The target is a YARHG domain-containing protein from Hyphomicrobiales.

Target sequence: MRAVPFILAIATVTFPVATAQAQSCGQLWYQRNAIYAEAGYCFKTARARAEFGANCFSPYGRLTPRQQALVNAIQEQEDLRGCPR

Starting minibinder sequence: SIVSAHEAFIEKAEELIKKPEVSDEEVEELYKLMADFVKAIKDAGPPTEQQYNAASSALQLLLLIAFGIDDQAAKAALLSDNKAFLEEFKRQA

Predicted complex (target, then binder):
């Protein structure tokens, strides 16, 4: 069986229900990088490699327009919250 | 305005969660409405905690739709959250 894609990992992250609580900067970081992981990105930092693995594959982090829109949406939330870059 | 931008996002999201599949073009349209909502929040001054939470709830709904997650209960709950935020923003307006 193929490994569960990082998309399911995003989906299994708890989505708060009617709690008036925003996602943390760490959760946003994870969601954004999960999209890059799906695109085969070659992670270099120890934290990213621990979360997503050291393997990379074509297209090596090149995002489709749909993936880019989702990354932009997450980054806009990071910016709105003042998350470190 | 925050209310009109939020309402537009909610209306499109509600339409899309009813569909068995959502095209890339529909996802990009929903993202555009989300971006308008976030811009309206930024233009109104420093975001309030309620505005941060509403933007977060909207983002989570966008991601569930975009990734094709078939958890309809989660989608309905996030849509309900967004509607509750919208009603509060209307009362504040």
């Amino acid at each position: 069986m193929r490994a569960v894609p990082f998309i399911l990992a995003i989906a299994t992250v708890t989505f708060p229900v009617a709690t008036a609580q925003a996602q943390s900067c760490g959760q946003l970081w994870y969601q954004r990088n999960a999209i890059y992981a799906e695109a085969g990105y070659c992670f270099k930092t120890a934290r990213a490699r621990a979360e997503f693995g050291a393997n990379c594959f074509s297209p090596y982090g090149r995002l489709t327009p749909r993936q880019q829109a989702l990354v932009n949406a997450i980054q806009e939330q990071e910016d709105l919250r003042g998350c470190p870059r | 305005s925050i209310v009109s931008a939020h309402e537009a996002f909610i209306e499109k999201a509600e339409e899309l969660i009813k569909k068995p599949e959502v095209s890339d073009e529909e996802v990009e349209e929903l993202y555009k409405l989300m971006a308008d909502f976030v811009k309206a929040i930024k233009d109104a001054g420093p975001p309030t905690e309620q505005q941060y939470n509403a933007a977060s709830s909207a983002l989570q709904l966008l991601l569930l739709i975009a990734f094709g997650i078939d958890d309809q209960a989660a989608k309905a709950a996030l849509l309900s959250d967004n509607k509750a935020f919208l009603e509060e923003f209307k009362r504040q307006a």

All structures and effects on binding described here are inferred by computation, not measured.

The first variant carries Q60L, in helix 3 of the binder, and is predicted to be neutral. Gln60 rests against the target's Gln23, and leucine does the same. Exchanging an amide for a hydrocarbon brings no new partner, and the starting design remains the parent sequence, against which variants are compared.

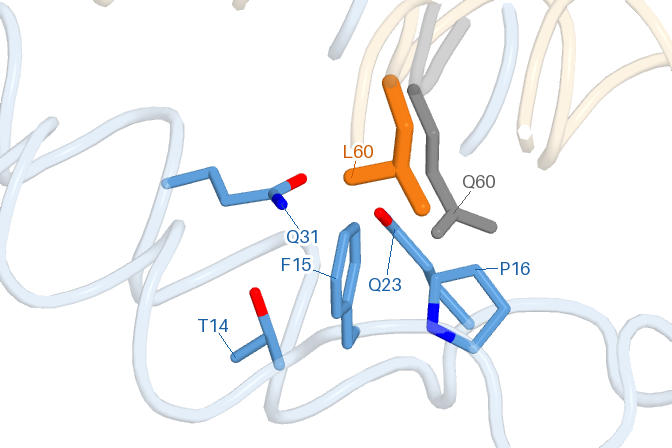
Q60L near target Phe15, Gln23 and Gln31, with the old side chain in gray, the new one in orange and target residues in blue. In every panel, a dashed line is a polar contact in that particular model; a bond that most other predictions lack is treated as absent in the text.

With D24N, in helix 2, predicted binding is unchanged. The binder's Asp24 forms a salt bridge with target Arg66, while asparagine stays against that arginine and hydrogen-bonds to it. An uncharged polar partner seems to serve about as well as a charged one. The parent sequence keeps Asp24.

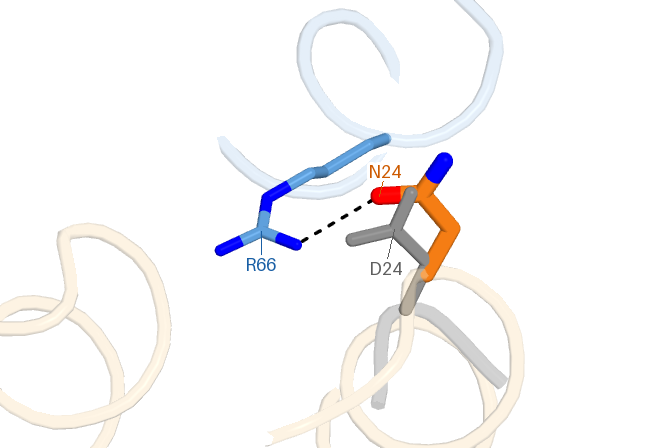
D24N beside the target's Arg66.

The double mutation Y52I/S56V, in helix 3, is predicted to be deleterious. Binder Tyr52 lies against target Leu80 and Arg81 and hydrogen-bonds to the Leu80 backbone, while binder Ser56 contacts target Ala22 and bonds to the Gln23 backbone. Their replacements have no hydroxyl groups and only graze the target. The binder shifts, its Tyr31 losing a hydrogen bond to target Glu76 and its Gln60 gaining one to target Gln31. Either mutation could be responsible, and neither is kept.

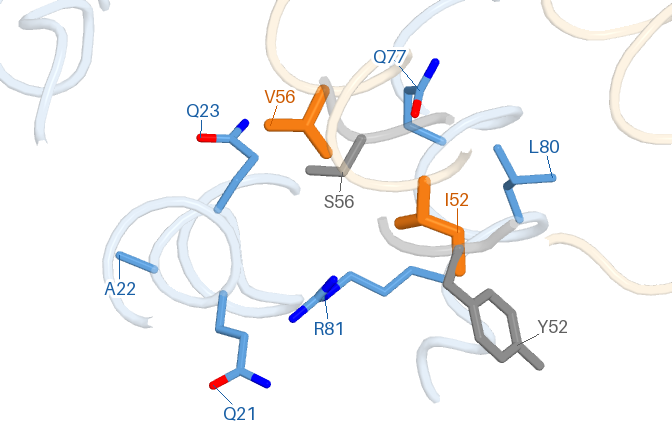
Y52I/S56V with target Ala22, Gln23, Gln77, Leu80 and Arg81.

D81W, in helix 4, leaves predicted binding unchanged. Asp81 hardly reaches the target's Ala18, whereas tryptophan settles against Phe15 and Ala20 in the same target loop. The added contact brings no evident benefit, and the mutation is set aside.

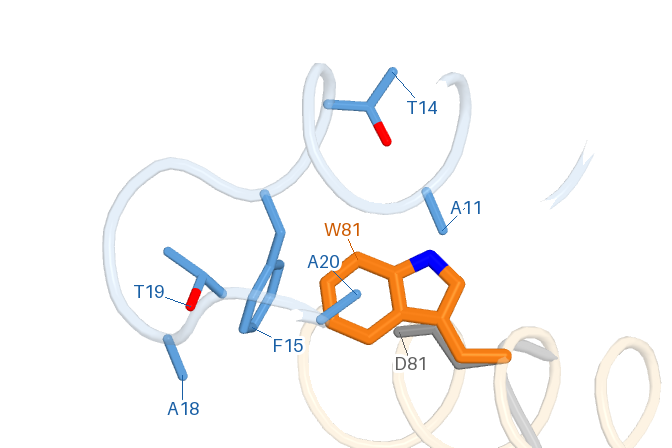
D81W near target Phe15, Ala18 and Ala20, with the old binder laid onto the new pose.

Predicted binding is reduced by L62H, in helix 3. Leu62 makes a hydrophobic contact with target Leu70, but histidine only brushes Ala69, Leu70 and Ala73. A flat, polar ring probably suits this nonpolar helix face poorly, and a new contact between binder Met34 and target Ala73 does not compensate. Leu62 stays.

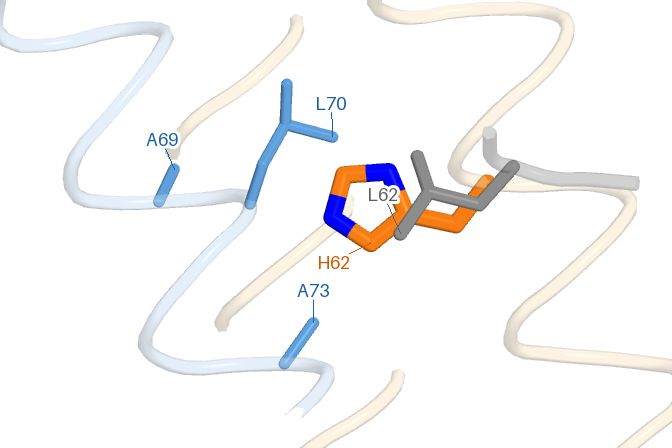
L62H opposite target Ala69, Leu70 and Ala73.

F85L, in helix 4, is predicted to be neutral. Neither phenylalanine nor leucine holds a steady contact with the target here, so the interface has little to gain or lose. The parent sequence retains Phe85.

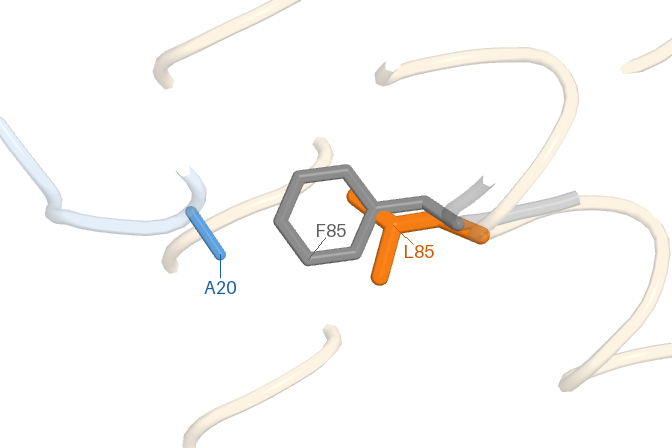
F85L with the target's Ala20.

For A66W/D81V, predicted binding is greatly reduced. In the parent sequence, Ala66 of helix 3 sits against target Leu70 and makes a backbone hydrogen bond to target Arg66, while binder Asp81 is peripheral. The variant cannot be placed reliably on the target, so it offers no contacts to interpret. Tryptophan may be too bulky for such a close approach, but its effect is not separated from that of the valine. Both are dropped.

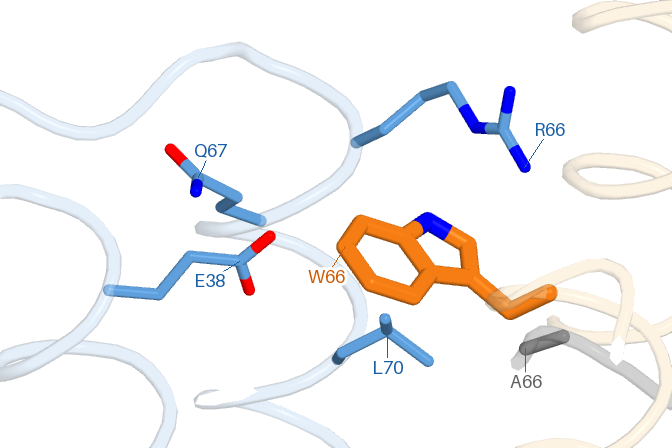
A66W with target Glu38, Arg66, Gln67 and Leu70.

The helix 3 mutation N53M has a neutral predicted effect. Asn53 skims the target's Ala22, and methionine skims nearby Ala20 instead. The longer side chain apparently finds no firm hold on this loop, and it is not adopted.

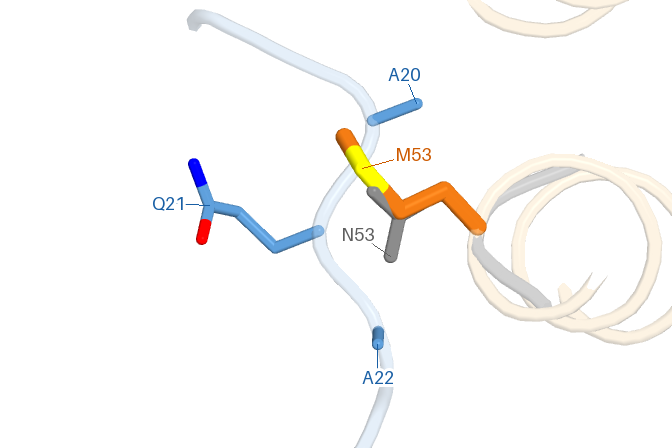
N53M beside target Ala20, Gln21 and Ala22.

A55R, also in helix 3, is predicted to be strongly deleterious. Ala55 lies just within reach of target Gln77 and Leu80, and with arginine there, no dependable arrangement of the complex emerges. A long, charged side chain plausibly has no room between the helices: a residue that makes little contact may still need to be small. Alanine stays.

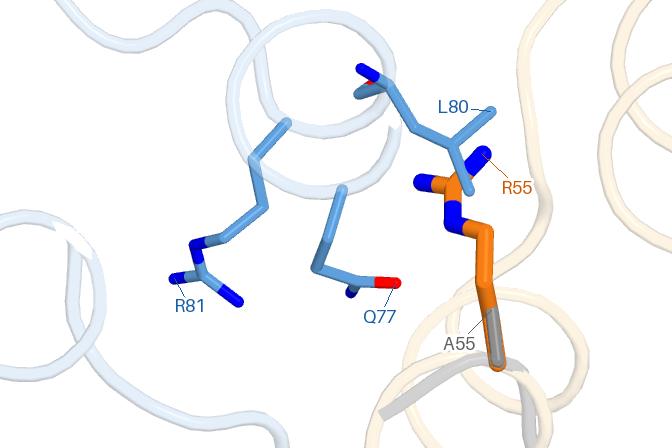
A55R near target Gln77, Leu80 and Arg81, with the variant laid onto the earlier design's pose.

L59Y reduces predicted binding. From helix 3, Leu59 nestles against target Ala73, Ile74 and Gln77. Tyrosine keeps these partners, reaches target Gln23, Leu28 and Gln31, and hydrogen-bonds to Gln31, while binder Ala55 gains a backbone hydrogen bond to target Gln77. These contacts do not explain the loss, although fitting a larger ring and burying its hydroxyl may carry a cost. The parent sequence keeps leucine.

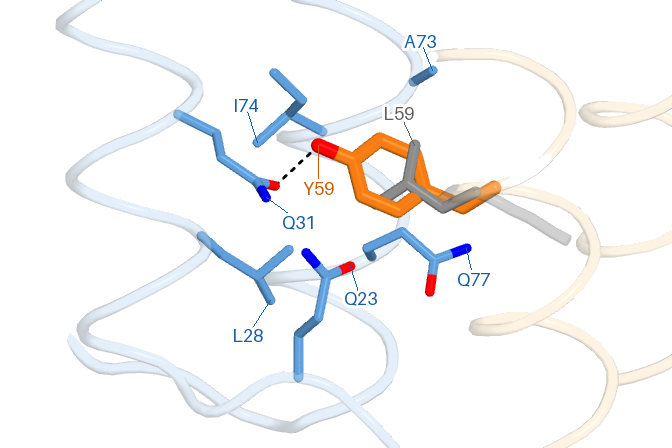
L59Y among target Gln23, Leu28, Gln31, Ala73, Ile74 and Gln77.

K42R, in helix 2, is predicted to be beneficial. Lys42 leans on target Leu80, whereas arginine only lightly meets Glu76 and Leu80. Its broad, positively charged tip might suit the acidic surroundings of target Glu76 and Asp79, but no salt bridge appears, and the contacts leave the gain unexplained. K42R enters the parent sequence.

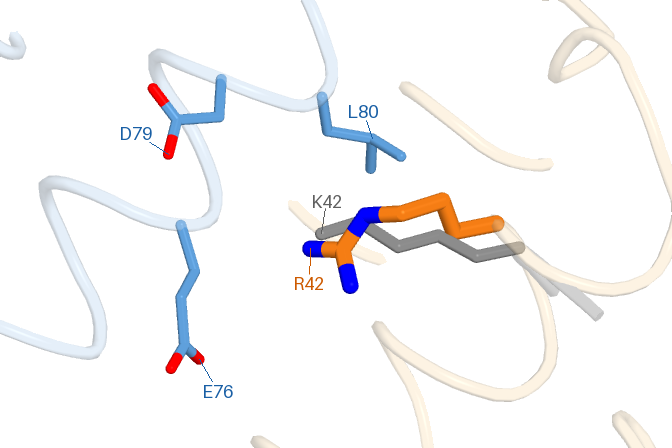
K42R near target Glu76, Asp79 and Leu80.

On this background, A66G improves predicted binding. Glycine gives up the alanine's contact with target Leu70 but preserves the backbone hydrogen bond to target Arg66, and binder Val22, in a loop, gains its own backbone bond to that arginine. Removing the methyl group may let the binder's main chain settle more closely around it. The mutation is carried forward.

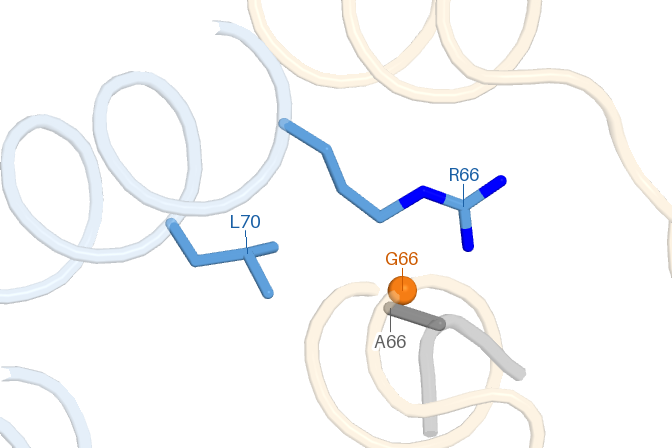
The binder's A66G beside the target's Arg66 and Leu70.

Predicted binding is improved with M34F/Y52L. In helix 2, Phe34 takes over the contact of Met34 with target Ala73. In the current parent sequence, Tyr52 touches target Ala22 and Arg81 and hydrogen-bonds to the Gln23 backbone; leucine instead lies against target Leu80 and Arg81. Binder Val38 replaces binder Tyr31 against target Glu76, and binder Asn53 gains a hydrogen bond to the backbone of target Ala20.

Tyrosine is thus dispensable at binder position 52, at least in this setting. Leucine may fit better than the beta-branched isoleucine tried earlier, but the accompanying mutations differ, and the present gain cannot be assigned to either change alone. Both join the parent sequence.

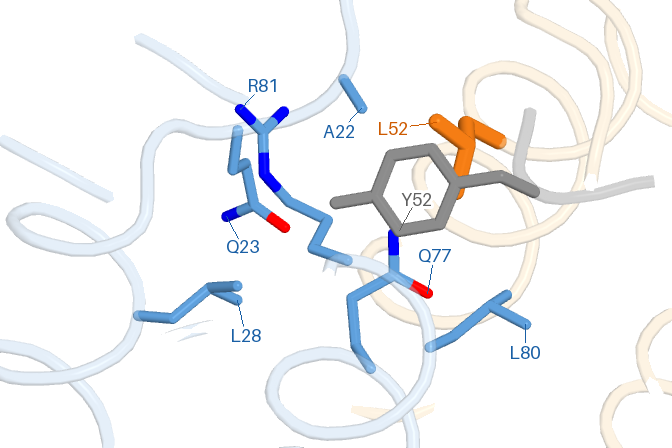
Y52L with target Ala22, Gln23, Leu80 and Arg81.

E49H/F85Y is predicted to be neutral. Glu49, in helix 3, has only a glancing contact with target Gln21, and binder Phe85 now rests on target Ala18. Neither replacement engages the target consistently, which suggests that these loop contacts contribute little. The pair is not kept.

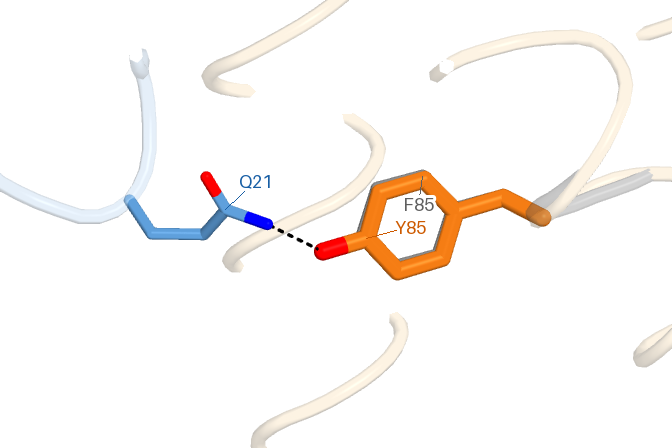
F85Y and target Gln21, with the old binder laid onto the new pose.

With Y31R, in helix 2, predicted binding is essentially unchanged. Tyr31 covers target Ala69, Asn72 and Ala73, and arginine retains the alanine contacts, perhaps through its hydrocarbon stem. Binder Phe34 takes over from Val38 against target Glu76, and binder Leu62 loses its contact with target Leu70. The rearrangement appears to balance out, and Tyr31 stays.

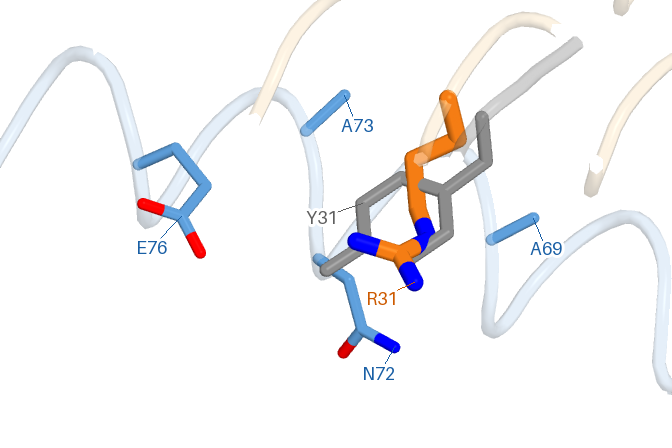
Y31R opposite target Ala69, Asn72, Ala73 and Glu76.

The predicted effect of D81K is neutral. Asp81 now grazes target Phe15, and lysine makes similarly faint contact with target Gln21. Tolerance of a charge reversal, as of tryptophan earlier, fits a position at the rim of the interface. The parent sequence stays as it is.

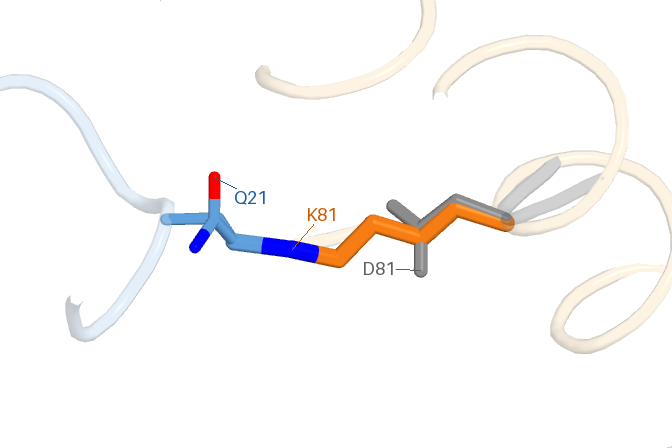
D81K and target Gln21, with the old binder laid onto the new pose.

The best design of the series carries M34F/K42R/Y52L/A66G. Its predicted binding is greatly improved over the start, and its interface is modelled with confidence.

Final sequence: SIVSAHEAFIEKAEELIKKPEVSDEEVEELYKLFADFVKAIRDAGPPTEQQLNAASSALQLLLLIGFGIDDQAAKAALLSDNKAFLEEFKRQA

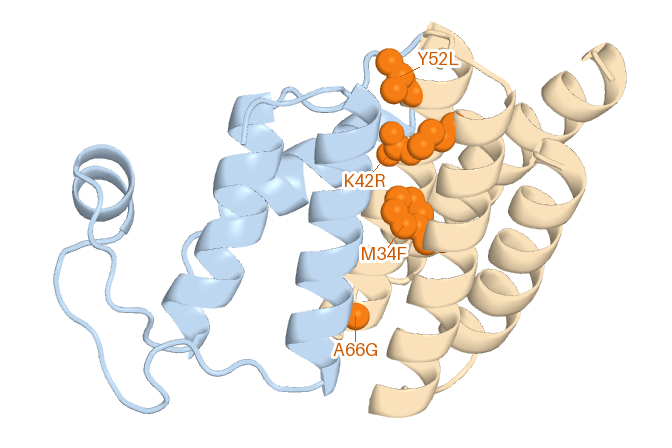
The whole final complex, with the target in pale blue, the binder in pale orange and the side chains that differ from the start as orange spheres.

The predictions favor a binder whose helices 2 and 3 present a largely hydrophobic face to the target's helical stretch from Arg66 to Arg81. At its center, binder Leu59, Leu62, Leu63 and Phe67 together cover target Leu70, Ala73 and Ile74, with binder Tyr31 and Phe34 alongside. Binder Val38, Ile41, Pro47 and Leu52 surround target Leu80. Within the binder, Phe34 and Leu52 are favored as a pair, and arginine is preferred to lysine at position 42.

Polar contacts border this face. Target Arg66 meets the backbones of binder Val22 and Gly66 and the side chain at binder position 24, where aspartate or asparagine serves. Binder Asn53 and Ser56 hydrogen-bond to the backbone of the target loop from Ala20 to Gln23.

In the binder, the predictions favor small residues at positions 55 and 66 and leucine at 59 and 62. They argue against arginine at 55, tyrosine at 59, histidine at 62, and the combinations Y52I/S56V and A66W/D81V. The other substitutions tried at positions 31, 49, 53, 60, 81 and 85 are tolerated but offer no predicted gain.